# A nanobody against a Planctomycetota phosphatase

The target is a dual specificity protein phosphatase family protein from Planctomycetota, possibly a single domain of it. The site combines helices and loops, with arginines and acidic residues beside a small hydrophobic patch.

Target sequence: MRKVEGYSLWLGNIGDMLNLTAVLDNEIRAIVDLAAEEPIPQITRDLIYHRFPLQDGAGNDSWLLDHAVSCVARLIAAGVPTLIYCSAGMSRTPAIGAAAIARTTNRELATTLRNVGRDGPTDVSPGLIADLQAILQ

Starting nanobody (VHH): EVKLVESGGGLVQPGGSLRLSCAASGSIYDYLLMGWYRQTPGKQRDLVADITDSGTTEYGDSVKGRFTISRDNTKNTVYLQMNSLKPEDTAVYYCYGLQVNAREYWGQGTQVTVSS

This is the structural model for those sequences.
Amino acid sequence: MRKVEGYSLWLGNIGDMLNLTAVLDNEIRAIVDLAAEEPIPQITRDLIYHRFPLQDGAGNDSWLLDHAVSCVARLIAAGVPTLIYCSAGMSRTPAIGAAAIARTTNRELATTLRNVGRDGPTDVSPGLIADLQAILQ
Amino acid sequence: EVKLVESGGGLVQPGGSLRLSCAASGSIYDYLLMGWYRQTPGKQRDLVADITDSGTTEYGDSVKGRFTISRDNTKNTVYLQMNSLKPEDTAVYYCYGLQVNAREYWGQGTQVTVSS
Repeated sequence: MRKVEGYSLWLGNIGDMLNLTAVLDNEIRAIVDLAAEEPIPQITRDLIYHRFPLQDGAGNDSWLLDHAVSCVARLIAAGVPTLIYCSAGMSRTPAIGAAAIARTTNRELATTLRNVGRDGPTDVSPGLIADLQAILQ
Repeated sequence: EVKLVESGGGLVQPGGSLRLSCAASGSIYDYLLMGWYRQTPGKQRDLVADITDSGTTEYGDSVKGRFTISRDNTKNTVYLQMNSLKPEDTAVYYCYGLQVNAREYWGQGTQVTVSS
């Protein structure tokens, strides 16, 4: 998993979520699960857990995308240490993280995607980006 | 293959001007954002300026008011007009592109030297 510079936000994949030592070492308090295709993991009762079953690419329900973005935006604003993850951590995770930052900072998604993607593997579906741009306007 | 090609670097006296160009392979519309970073030896690359596909611009604090980023969609090119150059603007300038899949691409860099 990787920390987003300037935020109490970590980006990861299913493997990072399954590595409970890393979750505890970073004092993660909230989990945002974006992986529709992955089973719900075992969660300790001390963690706040949110699941938004997104598929990669275009076509996610706009209400579901908006709710996921709003959830992460509220966690960031409250300073709650948060892990966002999807299956590979390369598309849904950086996209939703960047969109949440865009919403809290009133910046364009392109700018926040640049900042989020710099420190790790990023290959976002263009259709997902287009859908997120539509809900952020 | 994605290619970003910088031109326009060189040696200039303090108070002078330079214009950097970055030609993008393919269509400039394949980029969410394009811009310029600069790096001096031993330091991280710093944002100089960027421009989004919607035309919104951002500048580093030390260059605001002196540098202007623009794009020419007919030439698939992004420009950096650098005015009132100072010795501290001396650096390697890199063209930067963020494609529609959020993948980053960098040019090879062009040297700008501001010296008497």

All structures and outcomes here are computed, and none has been checked by experiment. Numbering runs sequentially along each chain, without an antibody scheme. Mutations are always in the binder, and each mutant is built on and compared with the reference, the best design so far.

## CDR3 and the helical face

N101S shortens Asn101, whose backbone hydrogen-bonds to that of target Val124. For this binder, the mutation is predicted to hinder binding severely. No reliable pose emerges, and since serine could make the same backbone bond, that contact doesn't explain the loss.

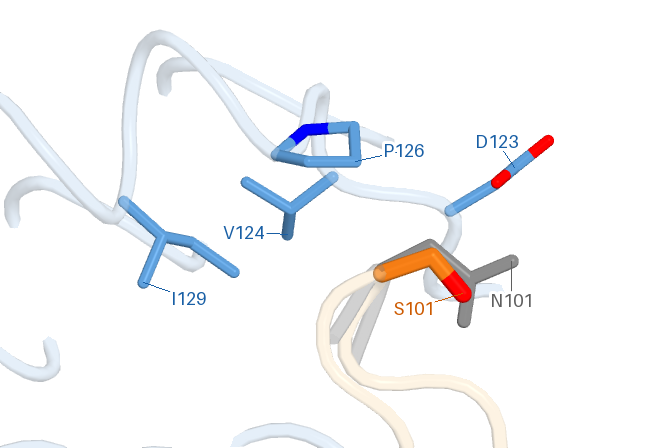
N101S near target Val124 and Pro126, with the old side chain gray, the new one orange and target residues blue. Each close-up shows one of several predicted models, with close polar atoms joined by dashes; the text counts only contacts that most of the models share.

L33R+D50G+L98A replaces Leu33, which rests on target Ala110; Asp50, salt-bridged to target Arg114; and Leu98, which lies against target Leu113 and Arg114. The modelled interface is likely far worse than the reference's, with no settled placement. Removing an acid and adding a positive charge near Arg114 may be costly, though the three effects can't be separated.

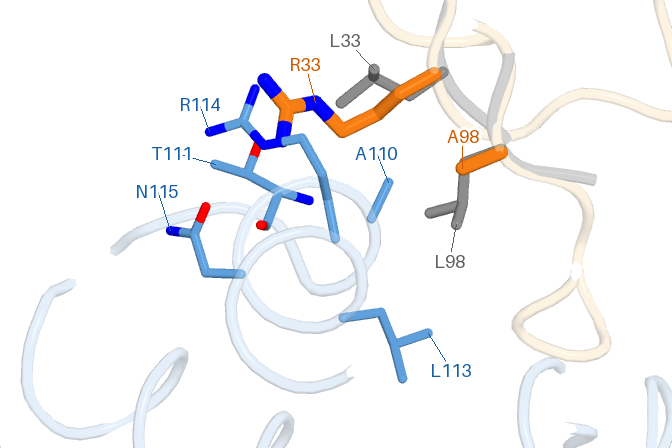
L33R and L98A, overlaid on the reference pose beside target Ala110, Leu113 and Arg114.

L33D+A102V+E104D alters Leu33 on target Ala110, Ala102 against target Leu113 and Val124, and Glu104, which pairs with target Arg118. The predicted consequence is greatly weakened binding. The pose is uncertain; burying a carboxylate at 33 or crowding position 102 could each be responsible.

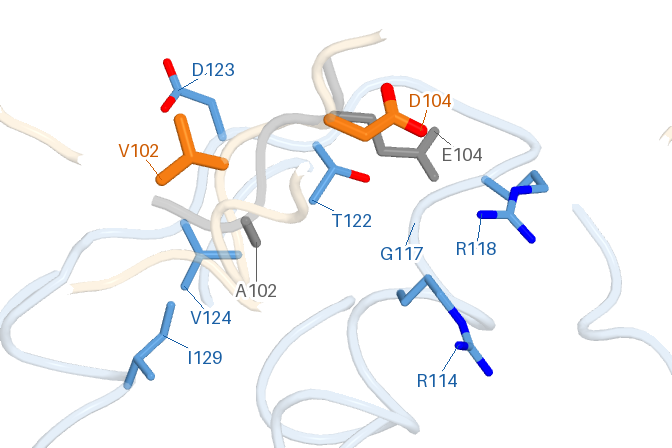
A102V and E104D, overlaid on the reference pose near target Arg118 and Val124.

## The CDR2 and CDR1 contacts

E58Q neutralizes Glu58, which forms salt bridges with target Arg107 and Arg114. This is expected to hinder binding badly, and no convincing complex forms. Glutamine is nearly the same shape, so the charge is probably what matters.

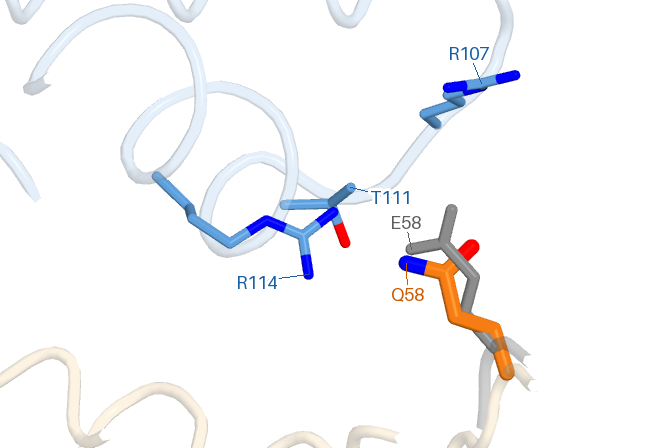
E58Q beside target Arg107 and Arg114.

L33V trims the leucine touching target Ala110. The computed interface is likely much poorer than the reference's. There is no dependable pose to inspect, but the shorter, beta-branched valine may not reach the helix.

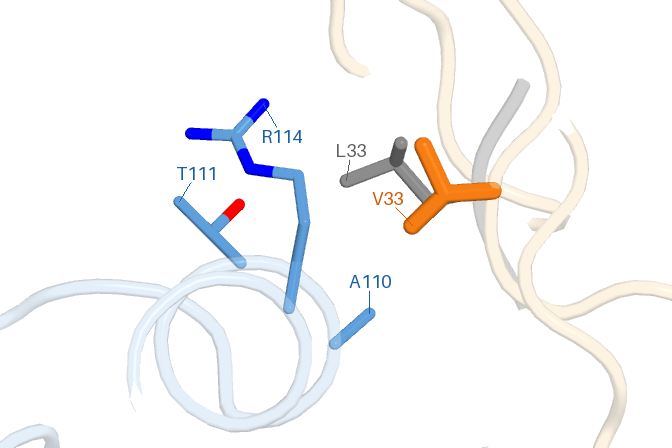
L33V with target Ala110, Thr111 and Arg114.

L32V makes the same swap at Leu32, which leans on target Ile129. The modelled result is sharply weakened binding, without a clear docking position. Lost hydrophobic reach is again a plausible cause.

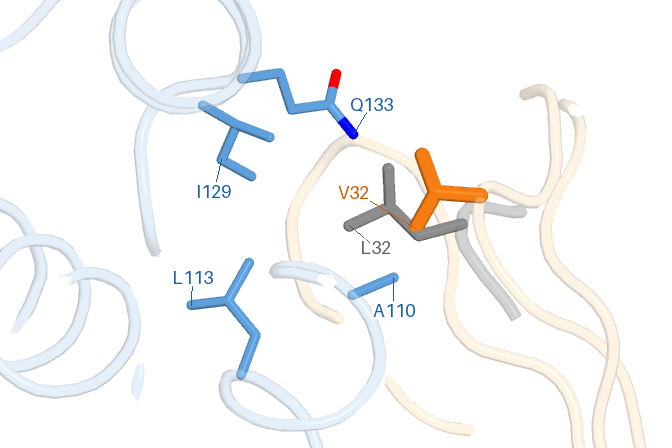
L32V near target Leu113 and Ile129.

## CDR3 along the target loop

R103G strips the side chain from Arg103, which lies against target Asp123. It is predicted to hinder binding greatly, leaving the pose unresolved. Glycine gives up that packing and may also loosen CDR3.

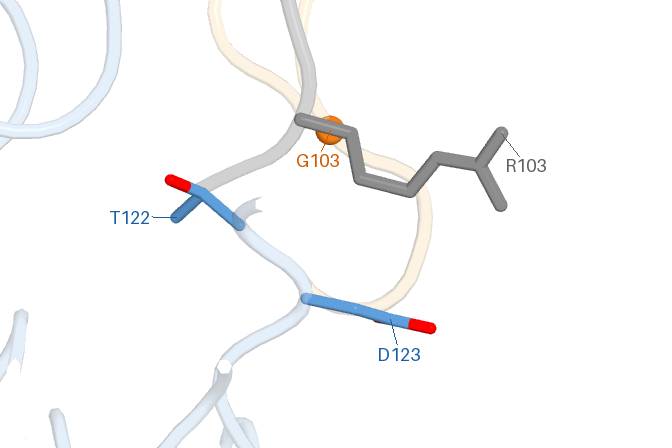
R103G, overlaid on the reference pose by target Thr122 and Asp123.

N101L puts a hydrophobe in place of Asn101, the backbone partner of target Val124. The predicted interface is likely far inferior to the reference's, and its contacts can't be trusted. With serine also failing, asparagine's amide may help hold the local geometry.

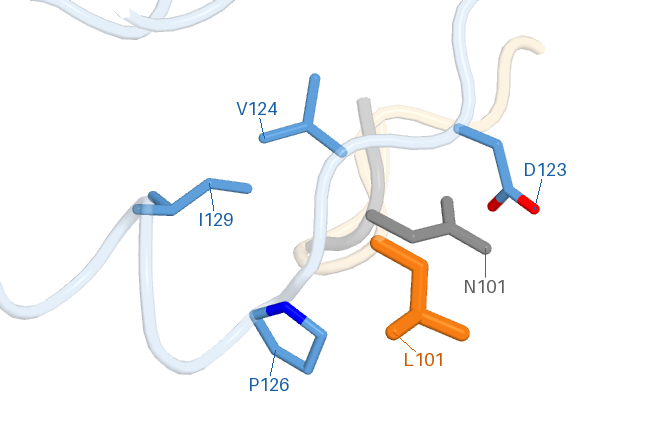
N101L beside target Val124, Pro126 and Ile129.

R103S leaves a small polar group where Arg103 meets target Asp123. The computed consequence is much weaker binding, with no well-defined complex. Serine fails as glycine does, which suggests that arginine's length or charge matters, beyond any effect on flexibility.

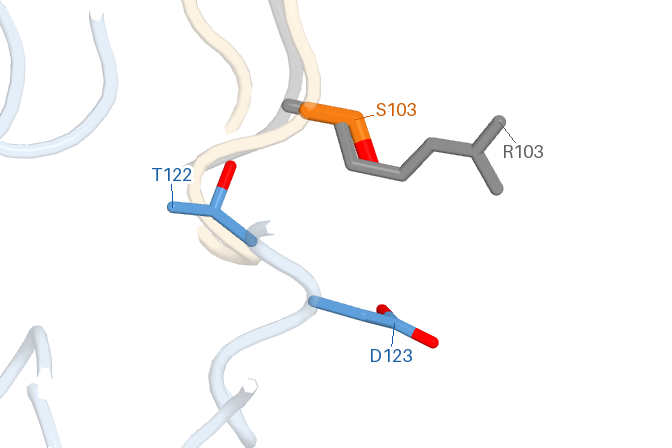
R103S next to target Thr122 and Asp123.

S54N+A102I+E104Q changes Ser54, hydrogen-bonded to target Glu108; Ala102, against target Leu113 and Val124; and Glu104, bridged to target Arg118. Together they are expected to hinder binding severely, and the binder finds no firm placement. Both mutants that enlarge Ala102 fare badly, hinting at limited room, but neither isolates it.

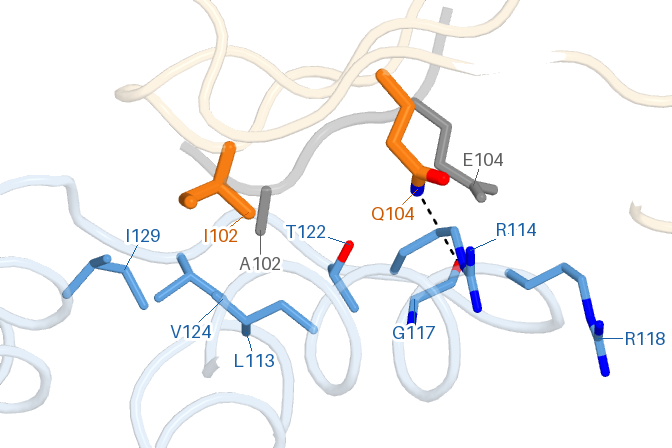
A102I and E104Q among target Leu113, Arg118 and Val124.

## Around the target helix

E104N swaps Glu104, the salt-bridge partner of target Arg118, for a shorter, neutral amide. The modelled interface is likely about equal to the reference's, so the starting design stays. Asn104 hydrogen-bonds to the backbone of target Gly117. Binder Leu33 gains contact with target Arg114 and the Ala102 backbone bonds to target Thr122, while binder Leu32 leaves target Ile129. Gains and losses apparently cancel.

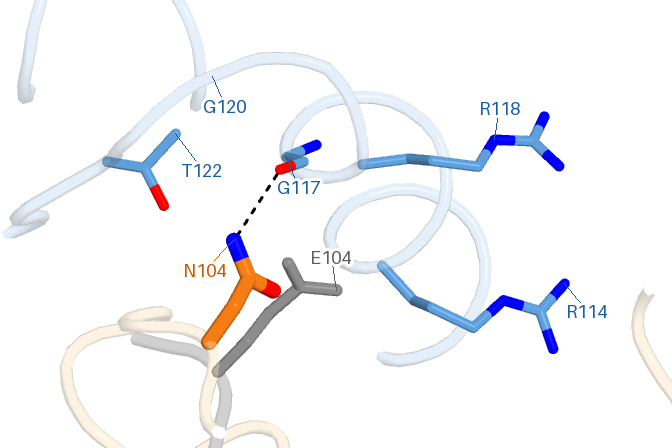
E104N with target Gly117, Arg118 and Thr122.

L32N+L33E+E58S replaces the leucines on target Ile129 and Ala110, along with the glutamate bridging target Arg107 and Arg114. The predicted effect is greatly weakened binding, with no credible pose. Each position has already proved sensitive alone, so lost packing and lost charge may both contribute.

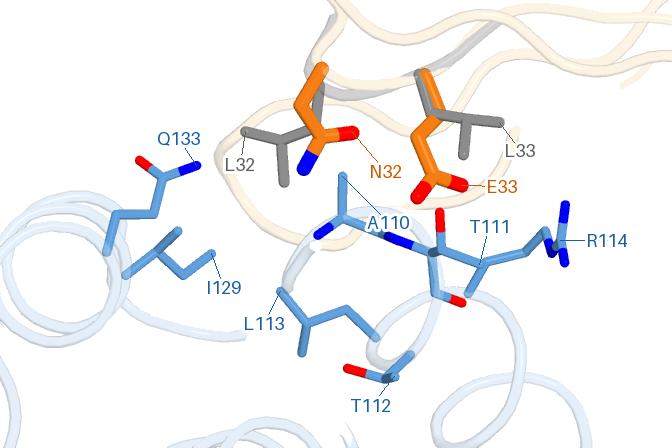
L32N and L33E, overlaid on the reference pose near target Ala110, Arg114 and Ile129.

L98Y introduces an aromatic ring where Leu98 sits against target Leu113 and Arg114. It is computed to hinder binding heavily. The placement is unreliable, but the rigid ring is plausibly too bulky to fit against the helix.

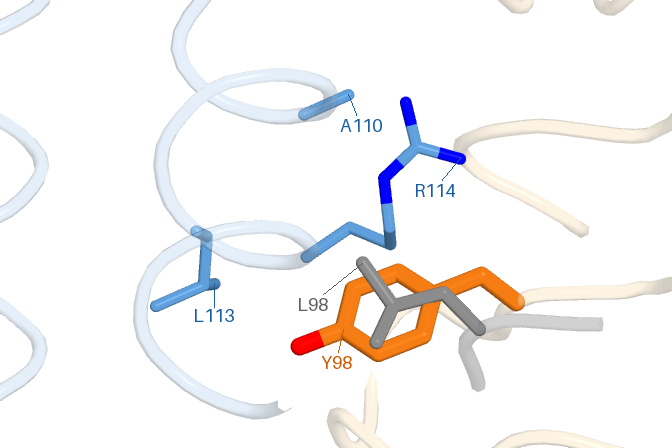
L98Y facing target Ala110, Leu113 and Arg114.

## The flanks of CDR3

Q99S shortens Gln99, which has no consistent contact with the target. The predicted interface is likely better than the reference's, and this mutant becomes the reference. Ser99 makes no lasting contact either, but binder Asn101 adds a hydrogen bond to the backbone of target Val124. The benefit is presumably indirect, through the way CDR3 settles.

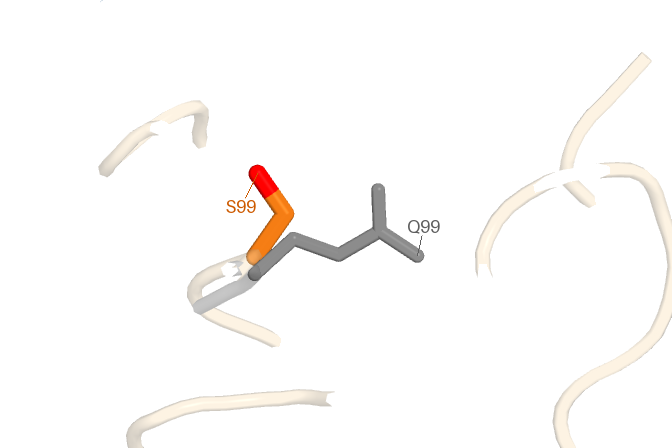
Q99S, with no target residue near enough to draw.

E104N, now alongside Ser99, again removes the glutamate paired with target Arg118. The expected consequence is roughly preserved binding, and the mutation isn't kept. The bonds to target Gly117 and Thr122 return, as does binder Leu33's contact with target Arg114. Framework Tyr37 of the binder loses its hydrogen bond and packing with target Arg118, so this looks like another even trade.

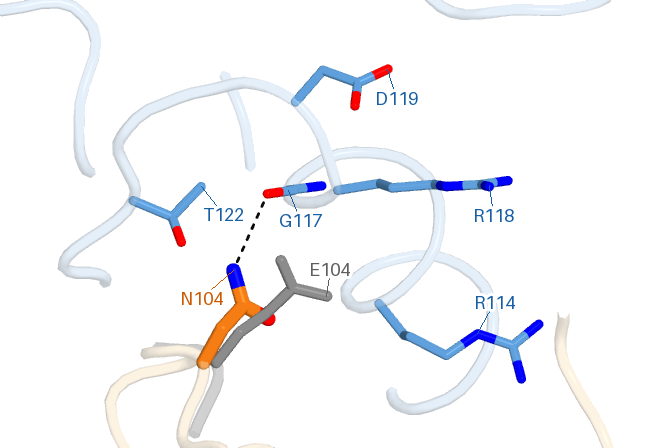
E104N near target Arg114, Gly117, Arg118 and Thr122.

T57I+L98M+E104N changes Thr57, which has no regular target partner; Leu98, on target Leu113 and Arg114; and Glu104, paired with target Arg118. The combination is predicted to help binding and becomes the reference. Met98 keeps leucine's contacts and also reaches target Ala110. Asn104 bonds to the backbones of target Gly117 and Arg118 and lies against the latter, while Ile57 makes no persistent contact.

Elsewhere, binder Leu33 shifts from target Ala110 to Arg114, and binder Thr52 picks up Ala110. The Ala102 backbone bonds to target Thr122, and Asn101 loses its extra bond to target Val124. Flexible methionine may fit where tyrosine seemingly cannot, but no single mutation can take the credit: E104N alone is neutral, and the other two are never tried separately.

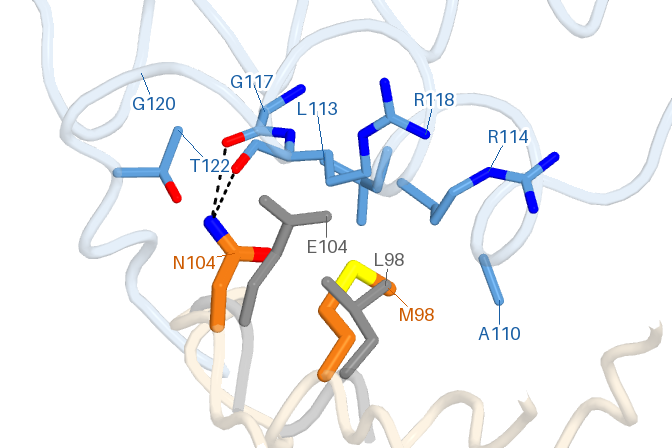
L98M and E104N with target Ala110, Leu113, Arg114, Gly117 and Arg118.

## The whole interface

The best design carries T57I+L98M+Q99S+E104N. It is predicted to bind far better than the start, with moderate confidence in the modelled interface.

Final sequence: EVKLVESGGGLVQPGGSLRLSCAASGSIYDYLLMGWYRQTPGKQRDLVADITDSGTIEYGDSVKGRFTISRDNTKNTVYLQMNSLKPEDTAVYYCYGMSVNARNYWGQGTQVTVSS

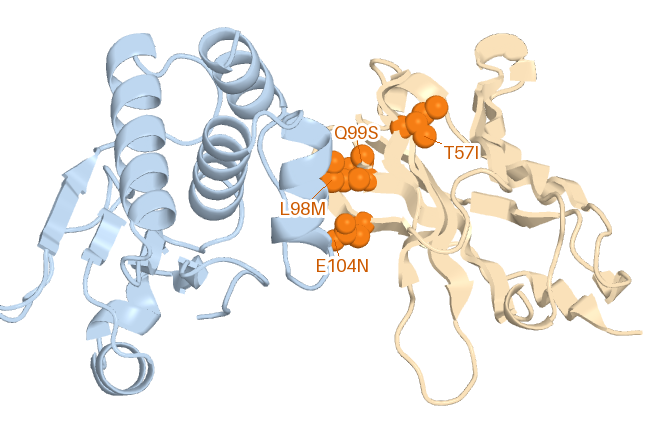
The final complex, with the target pale blue, the binder pale orange and side chains that differ from the start as orange spheres.

The predictions favor acids facing target Arg107 and Arg114: binder Glu58 bridges both, and Asp50, never changed alone, bridges Arg114. The binder's hydroxyl-bearing Thr52, Ser54 and Thr56 hydrogen-bond to target Glu108. Its aromatic Tyr37, Tyr96 and Trp106 lie against target Arg118.

Against the helix, they favor aliphatic side chains with reach: leucine at binder position 33, and methionine or leucine at 98. Leu32 is also worth keeping, although its contact with target Ile129 is absent from the final model. Along the target loop, they favor binder Asn101 and Arg103, probably a small residue at 102, and serine nearby at 99. Position 104 needs no charge when asparagine can bond to the target backbone.

They argue against neutralizing Glu58, shortening the CDR1 leucines, putting tyrosine at 98, replacing Asn101 with serine or leucine, and cutting back Arg103.